Side-chain replacements in a nanobody against Pseudonocardia lactoylglutathione lyase

The target was lactoylglutathione lyase from Pseudonocardia: MDVGPPVIARISGAMLAVQDQDVMVGFFEKLGFCKTVDRALWPGARWVEVALPNAETSIVLTPARAYHREPDRLYTLTLSCHDLLATAETLRAAGIEVDGPTHEPSGSYIQVVDPEGRVLFVDDKADPAA

The starting nanobody, numbered sequentially like the target, was: QVQLQESGGGLVQPGGSLRLSCAASGFTFSNSIMYWVRQAPEKGLEWVSTIGASGSTTYYKDSVKGRFTVSRDNAKNTLYLQMNSLKPEDAAQYYCATPGYGDGGREYRGQGTQVTVSS

Here is the predicted structure of the unmutated complex.
């Protein structure tokens, strides 16, 4: 196939402005993410990233208060899992508030509440092959 | 059709209390995560509180923690926000909301109810 390399190589990160970076790292670790970056920028401000193993994209947890901003109210991304019921069960056992599974014409999903009260949608589309 | 209707706002002195209500219809309320947001004049929407579907888990913005209590009565399809020790900075239009999945929208909100705190 004669397809040249794309001009853009990857989506490197998705930003989420948070109230407490350490609390949010702990939440994402329960979802299977690892903290991949944690470095100081200036007093009271850290650059923090979490990512799934071998993922090309990270979630950047930005410190809303140090940036003089409100924490983000909503997620702009969704996640996928292989098994909604098993995932819900695992997350509930870890103390996370989970609603669902829910089955709608738009898809099947669970809703996961993060420690700062945002709702994160997780669908069952981890296997893209038909 | 999802419908949310807030009530219970009004004028209160600093340190006073109000209880907001949100009547819900058009969806299975008892299966839905609900939250409160507010909007002061010339400002964006600000998250206040989230409550899980059963009502057992609650979350609060730091500045209202200890003063506000979110609750729900799933038999009455009603969400509540008890607001105590009100401050001038709490004055806003308050909305109840529920998240939406799919292409249409990311949340459903009511028309809101006004909370005014006299200084």
């Amino acid at each position: 196939m004669d397809v040249g390399p794309p001009v853009i190589a990857r989506i490197s990160g998705a930003m989420l402005a948070v109230q407490d970076q350490d609390v949010m790292v702990g939440f994402f670790e329960k979802l299977g993410f690892c903290k991949t970056v944690d470095r100081a920028l200036w007093p009271g401000a850290r650059w923090v990233e979490v990512a799934l193993p071998n993922a090309e994209t990270s979630i950047v947890l930005t410190p809303a208060r140090a940036y003089h901003r409100e924490p983000d109210r909503l997620y702009t991304l969704t996640l996928s899992c292989h098994d909604l019921l098993a995932t819900a069960e695992t997350l509930r056992a870890a103390g996370i508030e989970v609603d669902g599974p829910t089955h709608e014409p738009s898809g099947s999903y669970i809703q996961v509440v993060d420690p700062e009260g945002r709702v994160l949608f997780v669908d069952d589309k981890a296997d893209p092959a038909a | 059709q999802v419908q949310l209707q807030e009530s219970g706002g009004g004028l209160v002195q600093p340190g006073g209390s109000l209880r907001l209500s949100c009547a819900a219809s058009g969806f299975t309320f008892s299966n839905s995560i609900m939250y409160w947001v507010r909007q002061a004049p010339e400002k964006g929407l600000e998250w206040v509180s989230t409550i899980g579907a059963s009502g057992s888990t609650t979350y609060y913005k730091d500045s209202v923690k200890g003063r506000f209590t979110v609750s729900r009565d799933n038999a009455k399809n009603t969400l509540y926000l008890q607001m105590n020790s009100l401050k001038p900075e709490d004055a806003a239009q308050y909305y109840c909301a529920t998240p939406g999945y799919g292409d249409g929208g990311r949340e459903y909100r009511g028309q809101g109810t006004q909370v005014t705190v006299s200084s």

All structures and binding effects described here were computed, and none was measured.

1. The first variant combined Y to Q at position 101 with E to Q at position 107, both in CDR3. Y101 had rested against target G107, Y109 and F121, and E107 had formed a salt bridge with target R73. Predicted affinity was far lower than for the starting design. No reliable binding geometry emerged, and the loss of the ring, the charge or both could have been responsible.

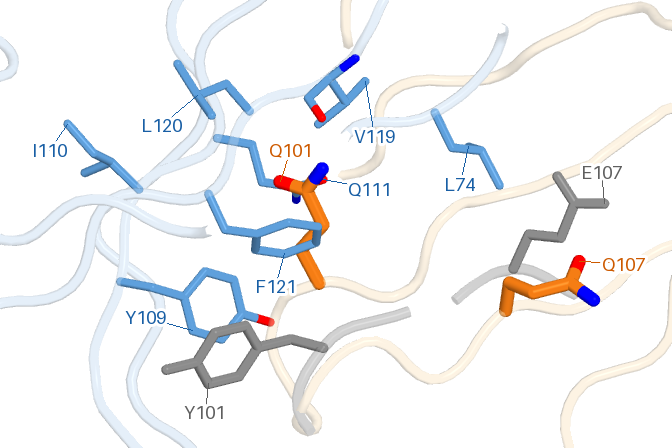
Y to Q at 101 and E to Q at 107, overlaid on the earlier pose near target L74, Y109 and F121, with old side chains gray, new ones orange and target residues blue. Throughout, dashed lines are the polar contacts of just the one model drawn; some don't hold up in repeat predictions, and the text doesn't count them.

2. In CDR2, T to S at position 50 altered a residue that touched target G117 and hydrogen-bonded to its backbone. The variant scored far below the starting design and could not be placed with confidence. Serine retains a hydroxyl, so threonine's methyl group probably mattered.

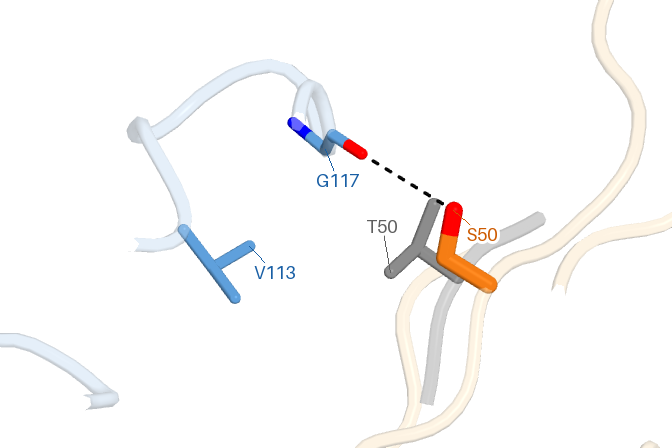
T to S at 50, beside target V113 and G117.

3. N to S at position 31 in CDR1 accompanied R to K at position 106 in CDR3. N31 had grazed target D99, while R106 had lain against target L74. Predicted affinity was essentially unchanged, and the starting design remained the current lead. S31 still grazed D99, K106 found no steady partner, and binder I33 lost contact with target Q111. Neither original side chain seemed essential.

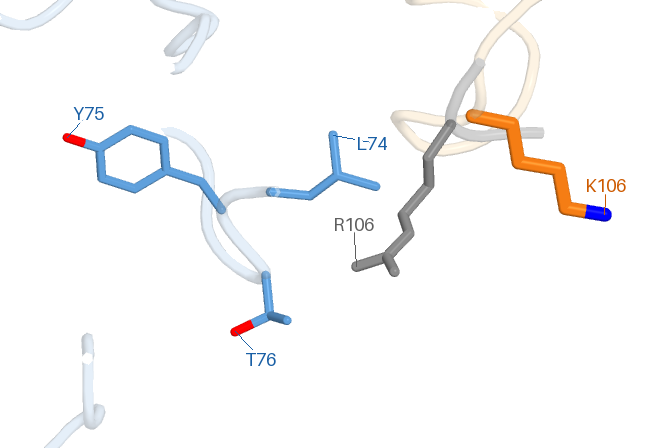
R to K at 106, near target L74, Y75 and T76.

4. G to S at position 52 added a side chain where CDR2 had scarcely reached target E97. The modelled interaction got stronger, and this variant became the current lead. S52 packed against E97, plausibly filling a small gap with a polar group suited to an acidic neighbour. Elsewhere, binder Y101 gained contact with target D123, while contacts with target P115 and Q19 were lost.

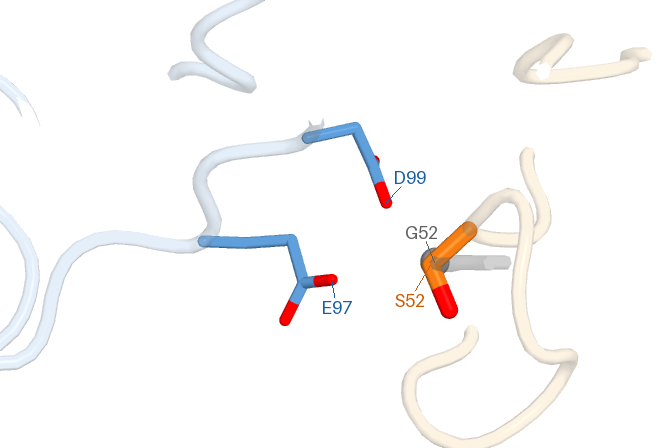
G to S at 52, beside target E97 and D99.

5. S to F at position 52 was paired with G to Y at position 104 in CDR3. S52 had touched target E97, whereas G104 had no lasting contact. The pair was expected to hurt binding. F52 spread across target E97, V98, D99 and V113, and Y104 reached target T78, but binder framework residues V37 and W47 left target R73. The added bulk may have shifted the nanobody, though neither ring could be blamed alone.

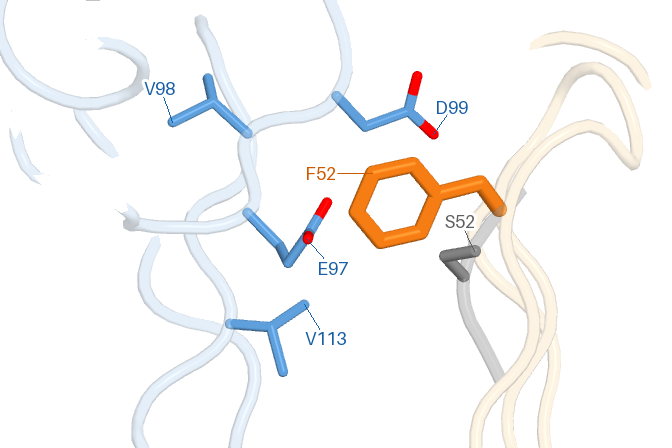
S to F at 52, with target E97, V98, D99 and V113.

6. Y to P at position 101 replaced a tyrosine that lay against target S106, G107, Y109, F121 and D123 and hydrogen-bonded to the last. This variant scored far below the current lead. Its placement was uncertain, but proline lacks the broad aromatic face and may also have distorted CDR3.

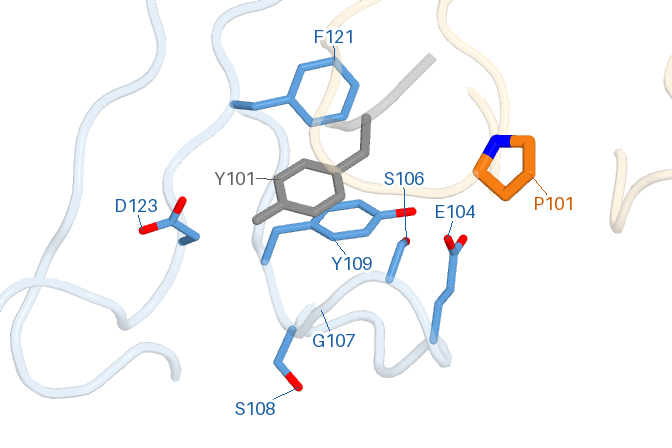
Y to P at 101, overlaid on the earlier pose near target Y109, F121 and D123.

7. E to V at position 107 changed a residue that paired with target R73 and touched target L74. The replacement was predicted to destabilize the complex greatly. Valine still touched L74, now joined by binder Y35, but the salt bridge vanished and binder V37 and L45 lost R73. The glutamate probably helped hold that arginine against the framework.

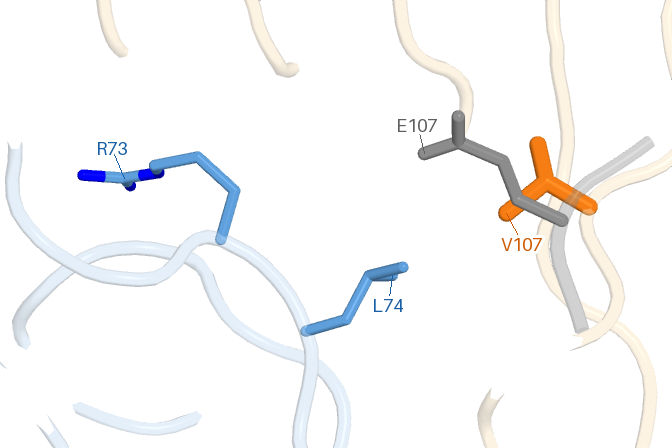
E to V at 107, beside target R73 and L74.

8. T to Q at position 50 lengthened the side chain that hydrogen-bonded to the backbone of target G117. Predicted affinity fell sharply, and no dependable pose was found. Glutamine can also form hydrogen bonds, but was probably too long for a site so close to the target's main chain.

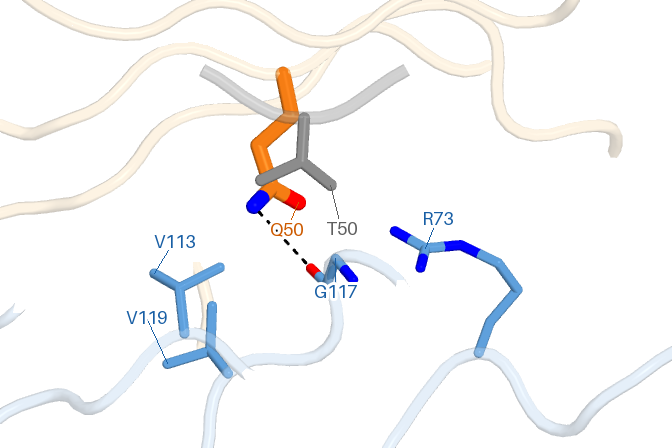
T to Q at 50, near target V113, G117 and V119.

9. T to Y at position 57 in CDR2 came with P to L at position 99 in CDR3. T57 had hydrogen-bonded to target E97, and P99 had touched target V119 and F121. Together they were predicted to stabilize the complex, and both entered the current lead. Y57 packed against target E97 and V113 and hydrogen-bonded to D99 and the E97 backbone. L99 kept proline's contacts and added target L74, while the backbone of binder A53 bonded to target D99. Fuller coverage of hydrophobic surface was a plausible cause, but the two contributions were not separated.

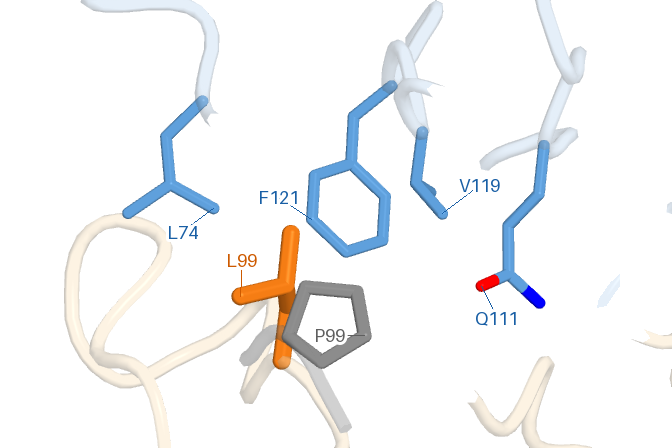
P to L at 99, among target L74, V119 and F121.

10. In CDR1, I to R at position 33 put a charge where isoleucine had contacted target D99, Q111, V113 and V119. The modelled interaction became much weaker. R33 formed salt bridges with target E97 and D99, but the original packing disappeared, and binder V37 and L45 parted from target R73. The new ion pairs apparently could not replace a close hydrophobic fit.

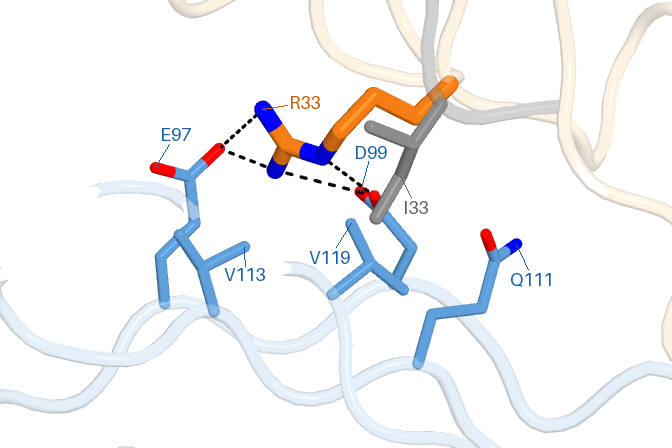
I to R at 33, with target E97, D99, V113 and V119.

11. Y to T at position 57 restored the original residue, alongside G to S at position 102 in CDR3. Y57 had engaged target E97, D99 and V113, while G102 had only brushed target S106. The variant scored above the current lead and took its place. T57 touched and hydrogen-bonded to E97, and S102 hydrogen-bonded to target E104 and S106. These bonds may have anchored CDR3, although the serine was never tested alone.

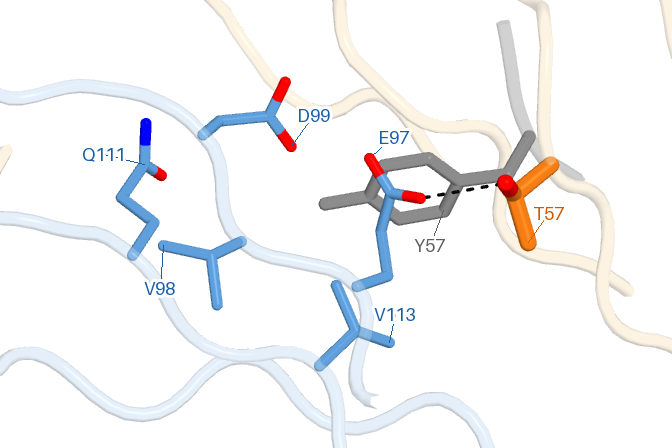
Y to T at 57, near target E97, D99 and V113.

12. Y to Q at position 101, this time by itself, exchanged the ring lying on target Y109 and F121 for an amide. It was expected to hurt binding severely. Q101 only skimmed target E104, Y109 and Q111, and neighbouring binder S102 lost its hydrogen bonds. The tyrosine thus appeared both to cover an aromatic patch and to position the loop.

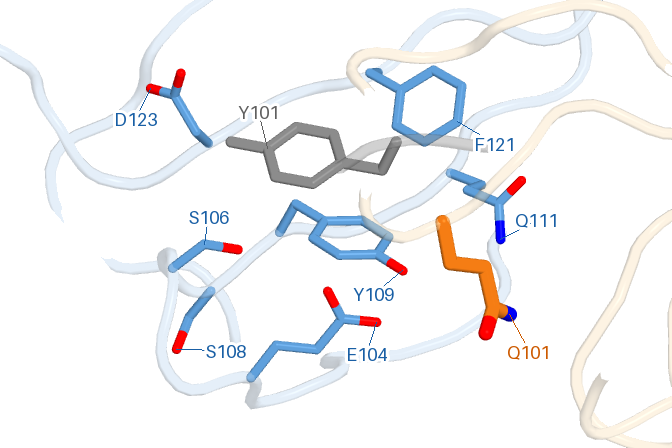
Y to Q at 101, with target E104, Y109, Q111 and F121.

13. S to K at position 52 introduced a positive charge where serine touched target E97. The variant scored about level with the current lead and was not kept. K52 formed a salt bridge with target D99, bonded to the E97 backbone and reached target V113, while binder T57 lost its packing on E97. The cost of desolvating and ordering lysine may have cancelled the gains.

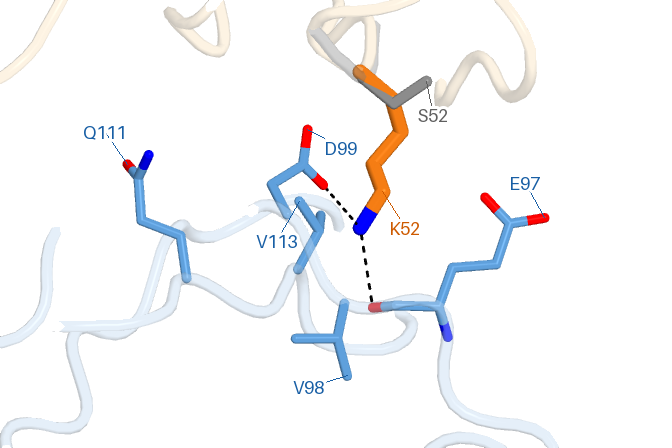
S to K at 52, beside target E97, D99 and V113.

14. Y to L at position 59 in CDR2 was combined with L to P at position 99. Y59 had rested on target V113 and G117, and L99 on target L74, V119 and F121. Predicted affinity was much lower. L59 made only glancing contacts, P99 fell short of L74, and binder S102 lost its hydrogen bonds. Reduced packing at either site could have accounted for the drop.

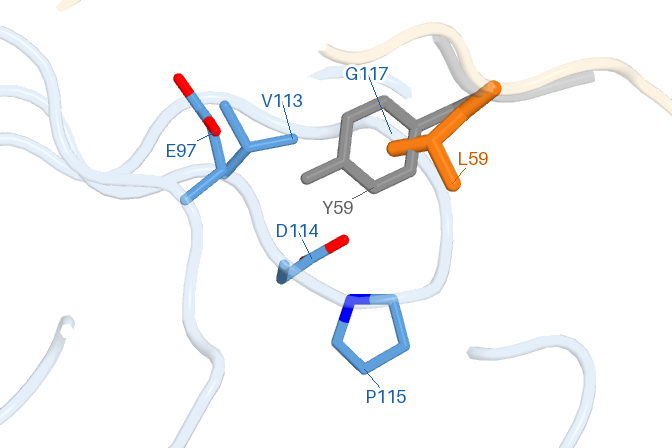
Y to L at 59, near target V113, D114, P115 and G117.

15. T to S at position 50 was tried again in the current lead, where threonine still packed against target G117 and bonded to its backbone. The modelled interaction weakened greatly. S50 kept the hydrogen bond but lost the packing, suggesting that this site needed the methyl group as well as the hydroxyl.

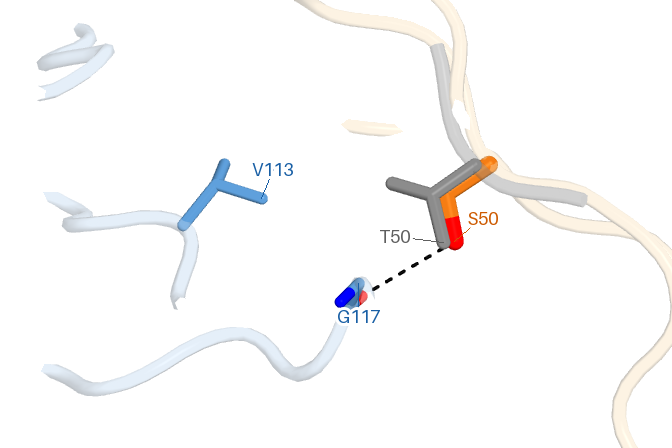
T to S at 50, with target V113 and G117.

The best design was variant 11, which carried G to S at position 52, P to L at position 99 and G to S at position 102. Its predicted affinity was far higher than that of the starting nanobody, and its interface was modelled with confidence.

Its sequence was: QVQLQESGGGLVQPGGSLRLSCAASGFTFSNSIMYWVRQAPEKGLEWVSTISASGSTTYYKDSVKGRFTVSRDNAKNTLYLQMNSLKPEDAAQYYCATLGYSDGGREYRGQGTQVTVSS

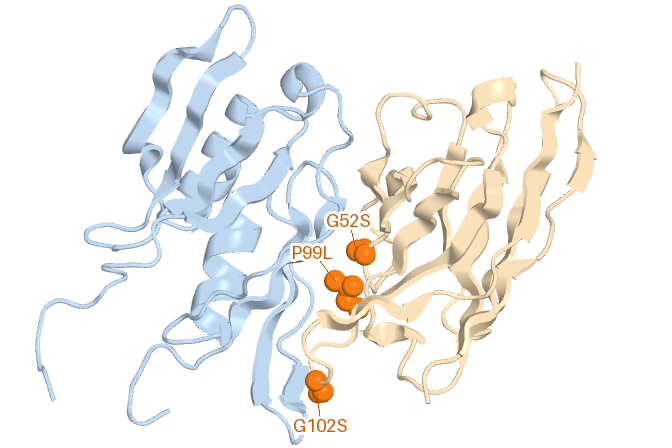
The whole final complex, with the target pale blue, the binder pale orange and the side chains that differ from the start as orange spheres.

Against this target, the predictions favored hydrophobic coverage of the exposed strands. Binder I33 lay over target Q111 and V119, and the aromatic ring of binder Y101 over target Y109 and F121. Leucine at binder position 99 and tyrosine at 59 also appeared useful, though that evidence came from paired replacements.

Around this core, the predictions favored precisely placed polar groups on the binder: threonine at 50 against the backbone of target G117, glutamate at 107 paired with target R73, and probably serine at 102 beside target E104 and S106. Serine sufficed at 52, where lysine added nothing overall. The changes to avoid were removing the ring at 101 or the charge at 107, trimming or lengthening residue 50, and putting arginine at 33. Variants that gained contacts elsewhere while loosening the framework's packing on target R73 consistently scored lower.